Engineer: The target is a WYL domain-containing protein: MDWLINSEQNGKNLVPFVVELTRDGTRQAKSILDLVRVVEERCDGTGWIDTRIPRTEIPFYAELVWNLGMEAMAKEPQELISYVREKIKKMAEHYQ

The starting nanobody, numbered sequentially and not by an antibody scheme, is: EVQLVESGGGLVQAGGSLRLSCVASGIDLKGRRLAWYRQPPGNERDWVATILKTLALYADSVKGRFTVSRDNAKNTLYLQMNSLEPEDTATYYCWDGYLPIWGQGTLVTVSS

Predicted starting complex, target first:
Amino acid sequence: MDWLINSEQNGKNLVPFVVELTRDGTRQAKSILDLVRVVEERCDGTGWIDTRIPRTEIPFYAELVWNLGMEAMAKEPQELISYVREKIKKMAEHYQ
Amino acid sequence: EVQLVESGGGLVQAGGSLRLSCVASGIDLKGRRLAWYRQPPGNERDWVATILKTLALYADSVKGRFTVSRDNAKNTLYLQMNSLEPEDTATYYCWDGYLPIWGQGTLVTVSS
Repeated sequence: MDWLINSEQNGKNLVPFVVELTRDGTRQAKSILDLVRVVEERCDGTGWIDTRIPRTEIPFYAELVWNLGMEAMAKEPQELISYVREKIKKMAEHYQ
Repeated sequence: EVQLVESGGGLVQAGGSLRLSCVASGIDLKGRRLAWYRQPPGNERDWVATILKTLALYADSVKGRFTVSRDNAKNTLYLQMNSLEPEDTATYYCWDGYLPIWGQGTLVTVSS
């Protein structure tokens, strides 16, 4: 049994987690996240993630995408994208 | 058999510090994705911190005050909590993302 499936079922509410990755983002995601099973790689070295995560883990995954900076572009879920947009907004206000 | 046991909770004054421990048996914690969550009284369980192989990530509310770490020799996950505030009052749980199991929790009460 895939332990990722068990982890997601324990969360009860699974949402899509979809991210586009640059070449450097793909390398970092595989190395830092220990998520090699969910990171797909293209021939040109770019990559993507297309999986489902428990809603309770959205803050962690949002911080993870934030940590990857420009090397990752989250496409789903919208709640995660909103989290990242709020961090950008707060940073912009800080530097006013 | 896999087991996670939290300890180190207690009553502490605001501004104080505590270190929580989560001891694992039946699995090797080295290189695993491990996290701390907390459940304030009457509220939902909130993410606190996650440690991956060497990278640690934190909720904004605890960043700079809390540090997650792992001692592979003792098979133990730690949460060092400094500059504690009353809003940090909660039951703290450790969690293993690969074998999705929760510990039993340890209560932290921060008084003003």

Analyst: All structures and outcomes here come from computation, not from experiment.

Engineer: Is it neutral for binding to change the binder's tryptophan 95 to histidine and tyrosine 98 to valine?

Analyst: No, it's predicted to be very detrimental. In CDR3, Trp95 rests against target Glu57, while Tyr98 touches and hydrogen-bonds to target Asp34. The variant has no reliable placement. Losing large aromatic surfaces may be why, though neither change is tested alone. The starting design remains the incumbent.

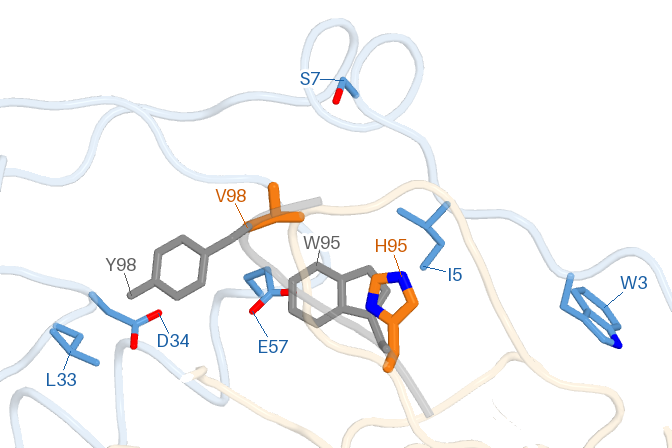
Tryptophan 95 to histidine and tyrosine 98 to valine, with old side chains gray, new ones orange, and target residues, including Asp34 and Glu57, blue. Dashes in these pictures mark polar contacts in a single prediction; the text counts only contacts that most of the models share.

Engineer: Would leucine 55 to isoleucine be expected to raise or lower binding?

Analyst: Lower it sharply, most likely, so leucine stays. This CDR2 residue lies against target Ile32, and with isoleucine no convincing complex emerges. Both are hydrophobic and equal in size, which suggests that branching next to the backbone fits poorly here.

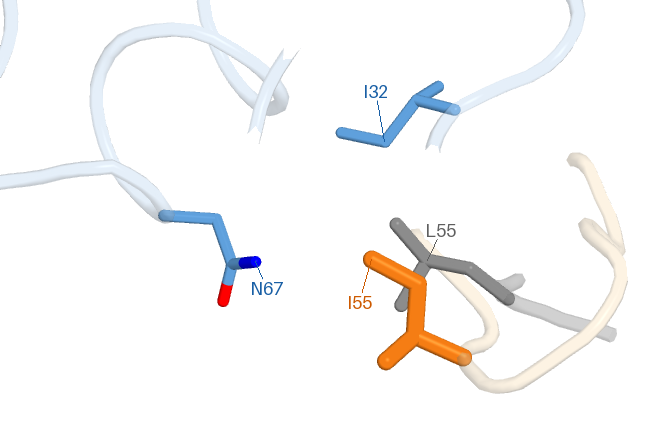
Leucine 55 to isoleucine, with target Ile32 and Asn67.

Engineer: Is a design with glycine 31 to asparagine, arginine 33 to alanine and threonine 50 to leucine a stronger binder?

Analyst: No, it's modelled as far weaker and is dropped. In CDR1, Gly31 has no steady contact, but Arg33 pairs with target Glu57. Both Arg33 and CDR2's Thr50 lean on target Phe60. Shrinking one and enlarging the other may spoil the fit around that ring, although the new pose is uncertain.

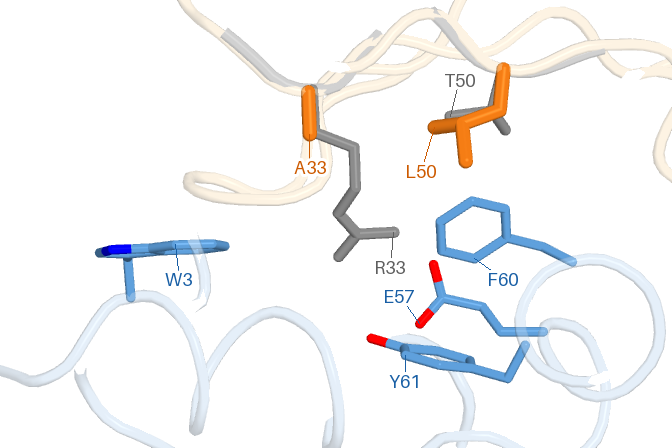
Arginine 33 to alanine and threonine 50 to leucine, overlaid on the earlier pose near target Glu57 and Phe60.

Engineer: Tighter or looser after threonine 50 to histidine and leucine 52 to proline?

Analyst: Much looser, by prediction, so neither is kept. Both original CDR2 residues touch target Phe60, and Leu52 also reaches target Ile32. The variant cannot be placed confidently. Histidine might crowd the patch, or proline might distort the backbone.

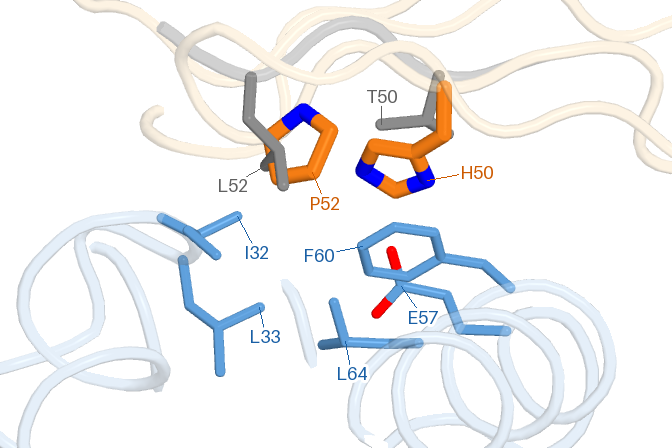
Threonine 50 to histidine and leucine 52 to proline, overlaid on the earlier pose near target Ile32 and Phe60.

Engineer: Is leucine 52 to tyrosine alone a neutral change?

Analyst: No, it's computed to be highly detrimental, and the incumbent stands. No trustworthy pose remains. The space leucine occupies by target Ile32 and Phe60 is probably ill suited to a bulky ring with a polar tip.

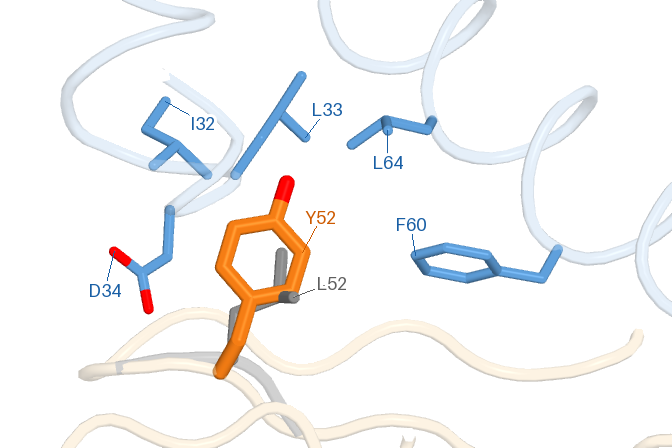
Leucine 52 to tyrosine, overlaid on the earlier pose near target Ile32, Phe60 and Leu64.

Engineer: Would leucine 52 to valine with proline 100 to arginine raise or lower binding?

Analyst: Raise it, the prediction says, making this the incumbent. Binder Val52 still touches target Ile32 but no longer Phe60. In CDR3, Pro100 lies against target Ser7 and Asn10, whereas Arg100 meets target Pro54 and forms a salt bridge with Glu57. The pose shifts, and binder Tyr98 loses its hydrogen bond to target Asp34. The new charge pair may help, but the changes cannot be credited separately.

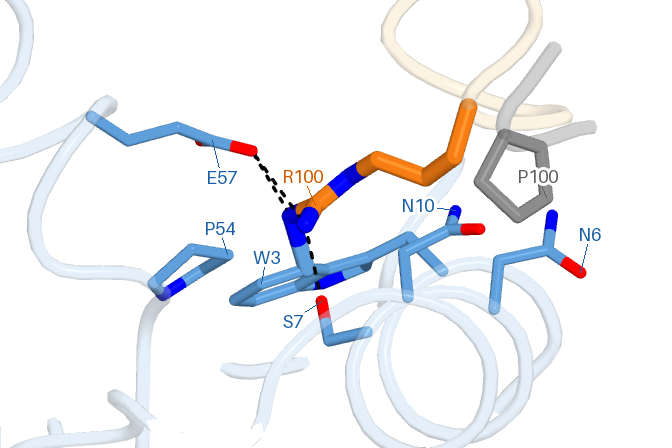
Proline 100 to arginine, with target Ser7, Asn10, Pro54 and Glu57.

Engineer: Does arginine 33 to leucine make a stronger binder?

Analyst: Yes, it's predicted to be stronger, and it carries forward. This CDR1 position gives up its salt bridge to target Glu57 but stays against Phe60, and binder Tyr98 gains contact with target Val36. Leucine plausibly suits the aromatic neighbour better, while binder Arg100 can supply the positive charge for the glutamate.

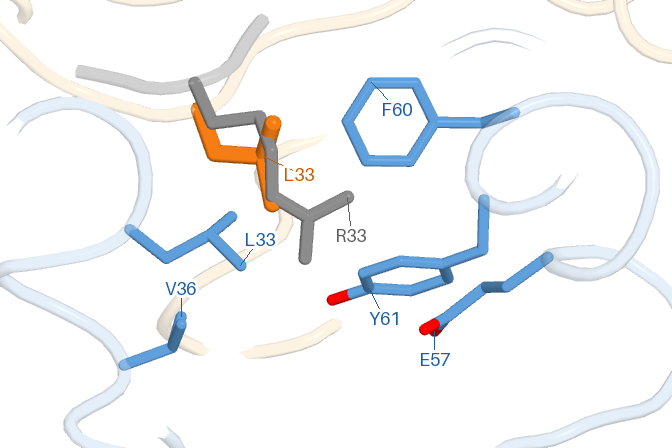
Arginine 33 to leucine, with target Val36, Glu57 and Phe60.

Engineer: Tighter or looser after aspartate 28 to threonine, leucine 29 to valine and leucine 99 to isoleucine?

Analyst: Neither, really, in the model, so the incumbent stays. These CDR1 and CDR3 positions make no lasting contact with the target before or after, which probably explains the indifference.

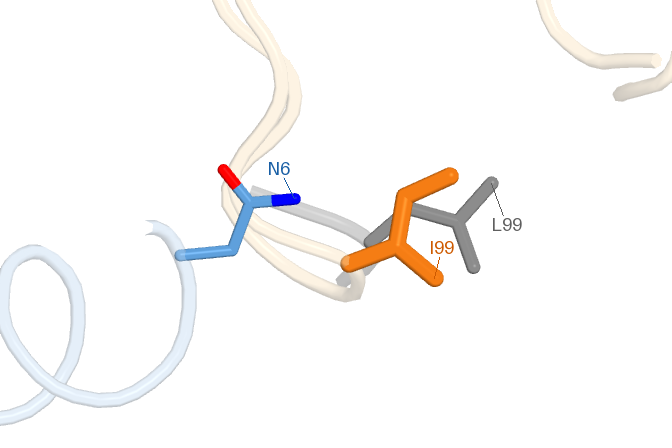
Leucine 99 to isoleucine, with target Asn6.

Engineer: Is lysine 30 to serine neutral as far as binding goes?

Analyst: Yes, it's predicted to be about neutral, and it isn't adopted. Neither residue at this CDR1 position steadily engages the target. Binder Arg100 adds some packing against target Glu57, without evident benefit.

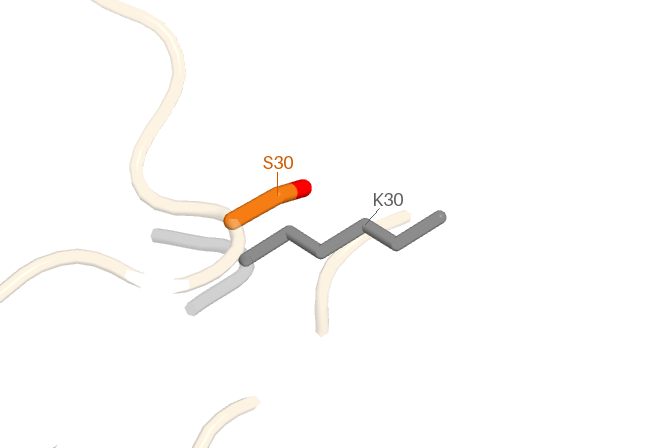
Lysine 30 to serine, with no target residue close enough to draw.

Engineer: Relative to the incumbent, would leucine 57 to glutamine be expected to raise or lower binding?

Analyst: Lower it greatly, most likely, so leucine stays. CDR2's Leu57 lies along a target helix, touching Phe60, Glu63, Leu64 and Asn67. With glutamine the binder sits differently, and the new residue contacts target Tyr83 and hydrogen-bonds to its backbone. That bond apparently cannot replace a well-fitted hydrophobic side chain.

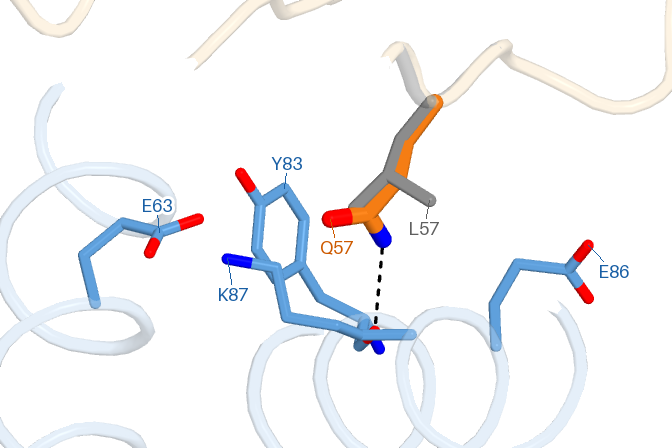
Leucine 57 to glutamine, with the old binder overlaid on the new pose near target Glu63 and Tyr83.

Engineer: Is a design with arginine 32 to asparagine, leucine 33 to valine and leucine 99 to glutamine a stronger binder?

Analyst: No, it's computed to be much weaker and is set aside. The contacts don't explain this: before and after, binder position 32 grazes target Leu35, position 33 touches target Phe60, and position 99 has no steady partner.

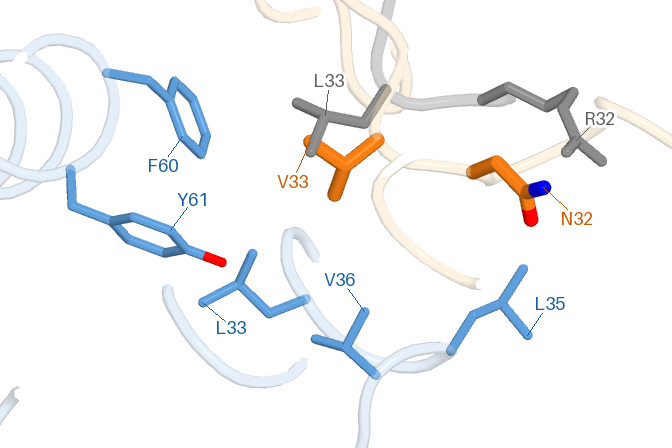
Arginine 32 to asparagine and leucine 33 to valine, with target Leu35 and Phe60.

Engineer: Tighter or looser after leucine 55 to serine and glycine 97 to arginine?

Analyst: Far looser, as modelled, so the incumbent holds. Binder Leu55 covers target Ile32, and CDR3's Gly97 just brushes target Val36. The variant finds no dependable pose. Serine may sacrifice the hydrophobic contact, or a long, charged arginine may fit badly beside the valine.

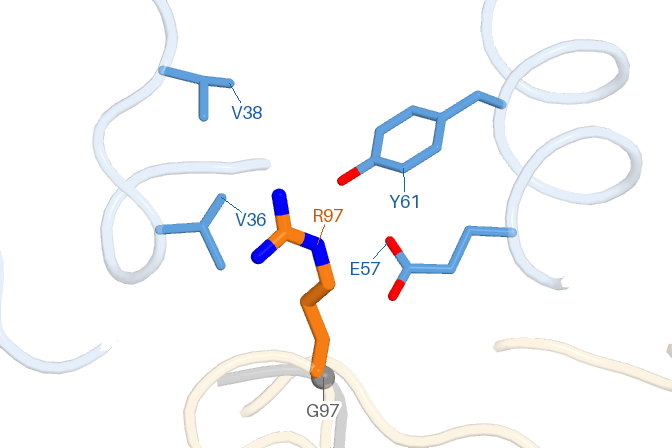
Glycine 97 to arginine, overlaid on the earlier pose near target Val36, Glu57 and Tyr61.

Engineer: Are lysine 53 to glutamine, leucine 57 to tryptophan and leucine 99 to lysine neutral together?

Analyst: No, they're predicted to be very harmful, and none is kept. Binder Lys53, in CDR2, forms a salt bridge with target Asp34, Leu57 fits against the target's Phe60 helix, and binder Leu99 has no stable contact. The variant's placement is unreliable. Losing the charge pair or forcing in a large ring could each be responsible.

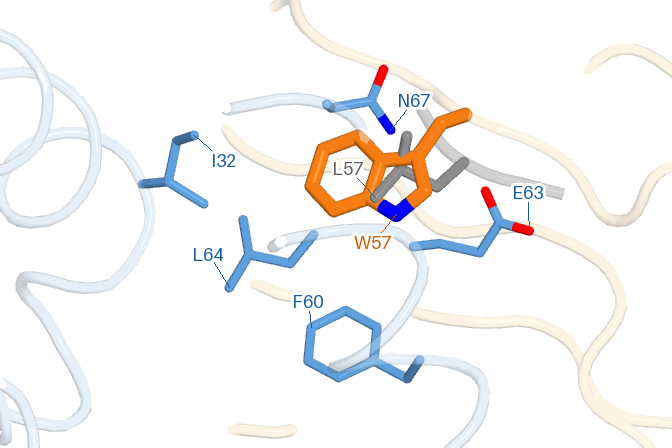
Leucine 57 to tryptophan, with target Phe60, Glu63, Leu64 and Asn67.

Engineer: Would leucine 33 to alanine with tyrosine 98 to glycine raise or lower binding?

Analyst: It's expected to lower it substantially, leaving the incumbent in place. Binder Ala33 no longer reaches target Phe60, and Gly98 only skims target Leu35 and Val36, where tyrosine packs. Both changes remove nonpolar surface with nothing to replace it, a likely reason for the loss.

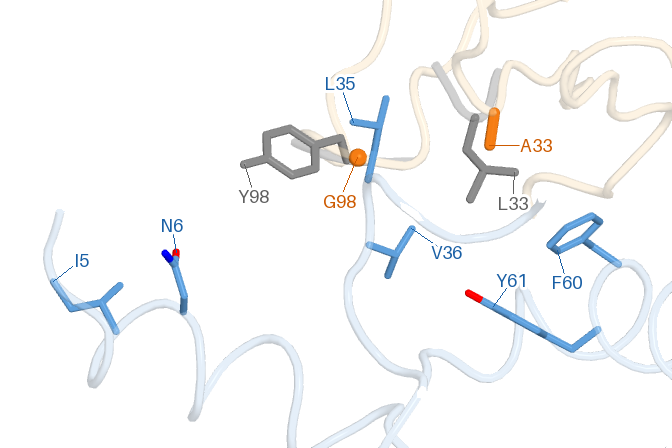
Leucine 33 to alanine and tyrosine 98 to glycine, with target Leu35, Val36 and Phe60.

Engineer: Do leucine 55 to tyrosine and leucine 57 to asparagine give a stronger binder?

Analyst: No, a far weaker one by prediction, so both leucines stay. The binder takes another pose, with Tyr55 off target Ile32 and Asn57 against target Tyr83 instead of the Phe60 helix. This resembles the glutamine design, suggesting that an amide at 57 cannot hold CDR2 in place.

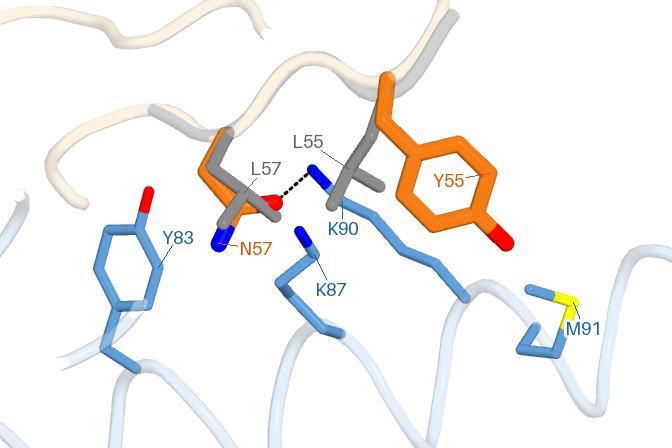
Leucine 55 to tyrosine and leucine 57 to asparagine, with the old binder overlaid on the new pose near target Tyr83 and Lys87.

Engineer: Tighter or looser after alanine 56 to threonine, glycine 97 to tyrosine and tyrosine 98 to glycine?

Analyst: Tighter, in the prediction, and this becomes the incumbent. The CDR3 ring effectively moves back one position: Tyr97 lies against target Glu57 and Phe60, while Gly98 only grazes target Leu35. Binder position 56 has no steady contact either way.

Elsewhere, binder Lys53 gains hydrogen bonds to the side chain and backbone of target Ser31. Binder Tyr37 loses its packing and backbone hydrogen bond with target Thr56, and binder Leu57 leaves target Glu63. Glycine 98 also appears in the much poorer alanine 33 design, so it may be tolerable here because Leu33 remains and Tyr97 adds packing. No change is isolated, though.

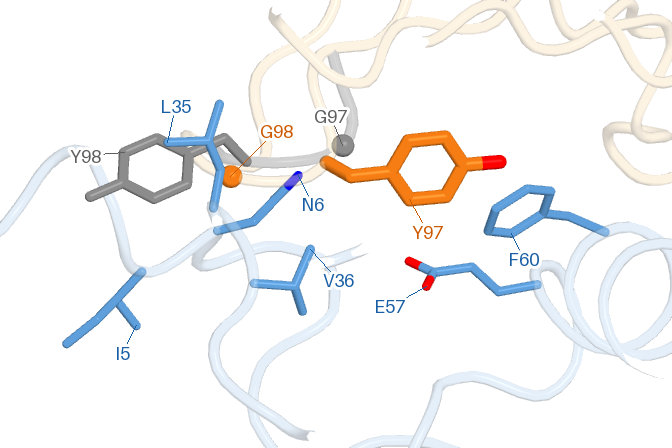
Glycine 97 to tyrosine and tyrosine 98 to glycine, with target Leu35, Glu57 and Phe60.

Engineer: Is isoleucine 101 to leucine a neutral change?

Analyst: Yes, computed binding is about the same, and isoleucine stays. Neither side chain at this CDR3 position holds a contact with the target, so the difference in shape probably matters little.

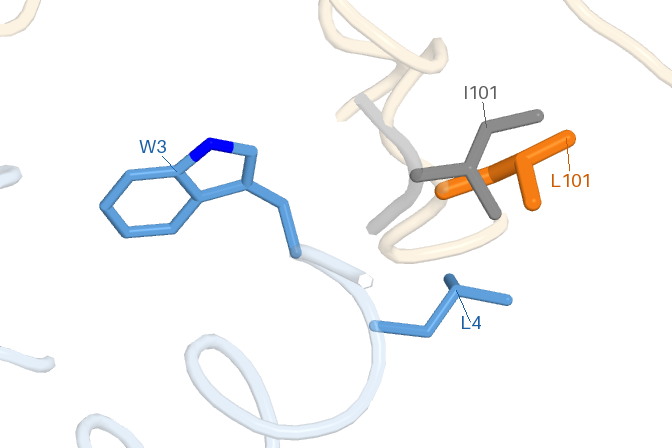
Isoleucine 101 to leucine, with target Trp3 and Leu4.

Engineer: Would aspartate 28 to threonine alone be expected to raise or lower binding?

Analyst: Neither; predicted binding is essentially unchanged, and the incumbent stays. This CDR1 position has no consistent target partner with either residue, so its charge seems dispensable.

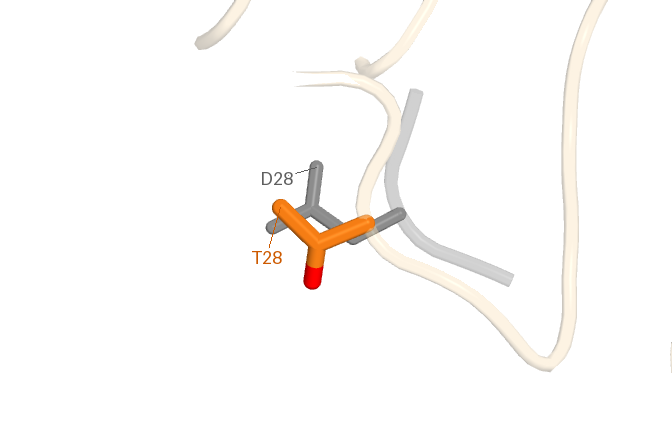
Aspartate 28 to threonine, with no target residue close enough to draw.

Engineer: Which design is best overall?

Analyst: The one carrying arginine 33 to leucine, leucine 52 to valine, alanine 56 to threonine, glycine 97 to tyrosine, tyrosine 98 to glycine and proline 100 to arginine. It is predicted to bind far better than the start, with a confidently modelled interface.

Its sequence is: EVQLVESGGGLVQAGGSLRLSCVASGIDLKGRLLAWYRQPPGNERDWVATIVKTLTLYADSVKGRFTVSRDNAKNTLYLQMNSLEPEDTATYYCWDYGLRIWGQGTLVTVSS

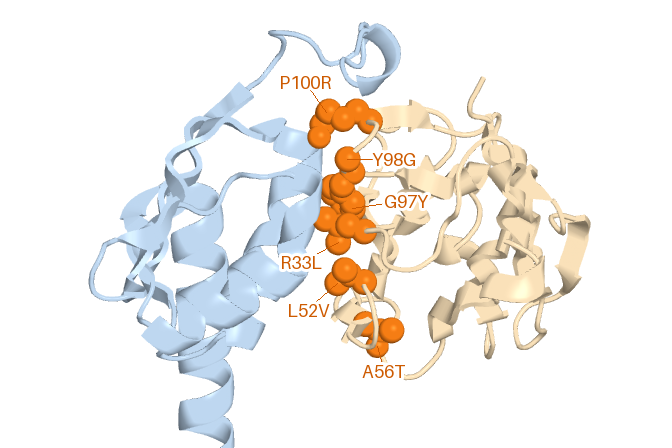
The whole final complex, with the target pale blue, the binder pale orange, and side chains that differ from the start as orange spheres.

Engineer: What does this target want from a binder?

Analyst: The predictions favor close, largely nonpolar packing around target Phe60, supplied by binder Leu33, Trp47, Thr50, Leu57 and Tyr97. Target Ile32 is best served by modest aliphatic side chains, binder Val52 and Leu55. Single changes give the clearest support for leucine at 33, 55 and 57.

Around that core, the favored design pairs charges: binder Arg100 with target Glu57, and binder Lys53 with target Asp34, alongside its hydrogen bonds to Ser31. The binder's framework Asp60 and Lys63 pair with target Lys87 and Glu63 respectively, though each also sits near a like charge and neither is varied.

The predictions argue against isoleucine at binder position 55, tyrosine at 52 and a polar amide at 57. Residues smaller than leucine at 33 also look risky, though they appear only alongside other changes. The changes tried at 28 to 30 and 101, which lack steady target contacts, offer no predicted gain.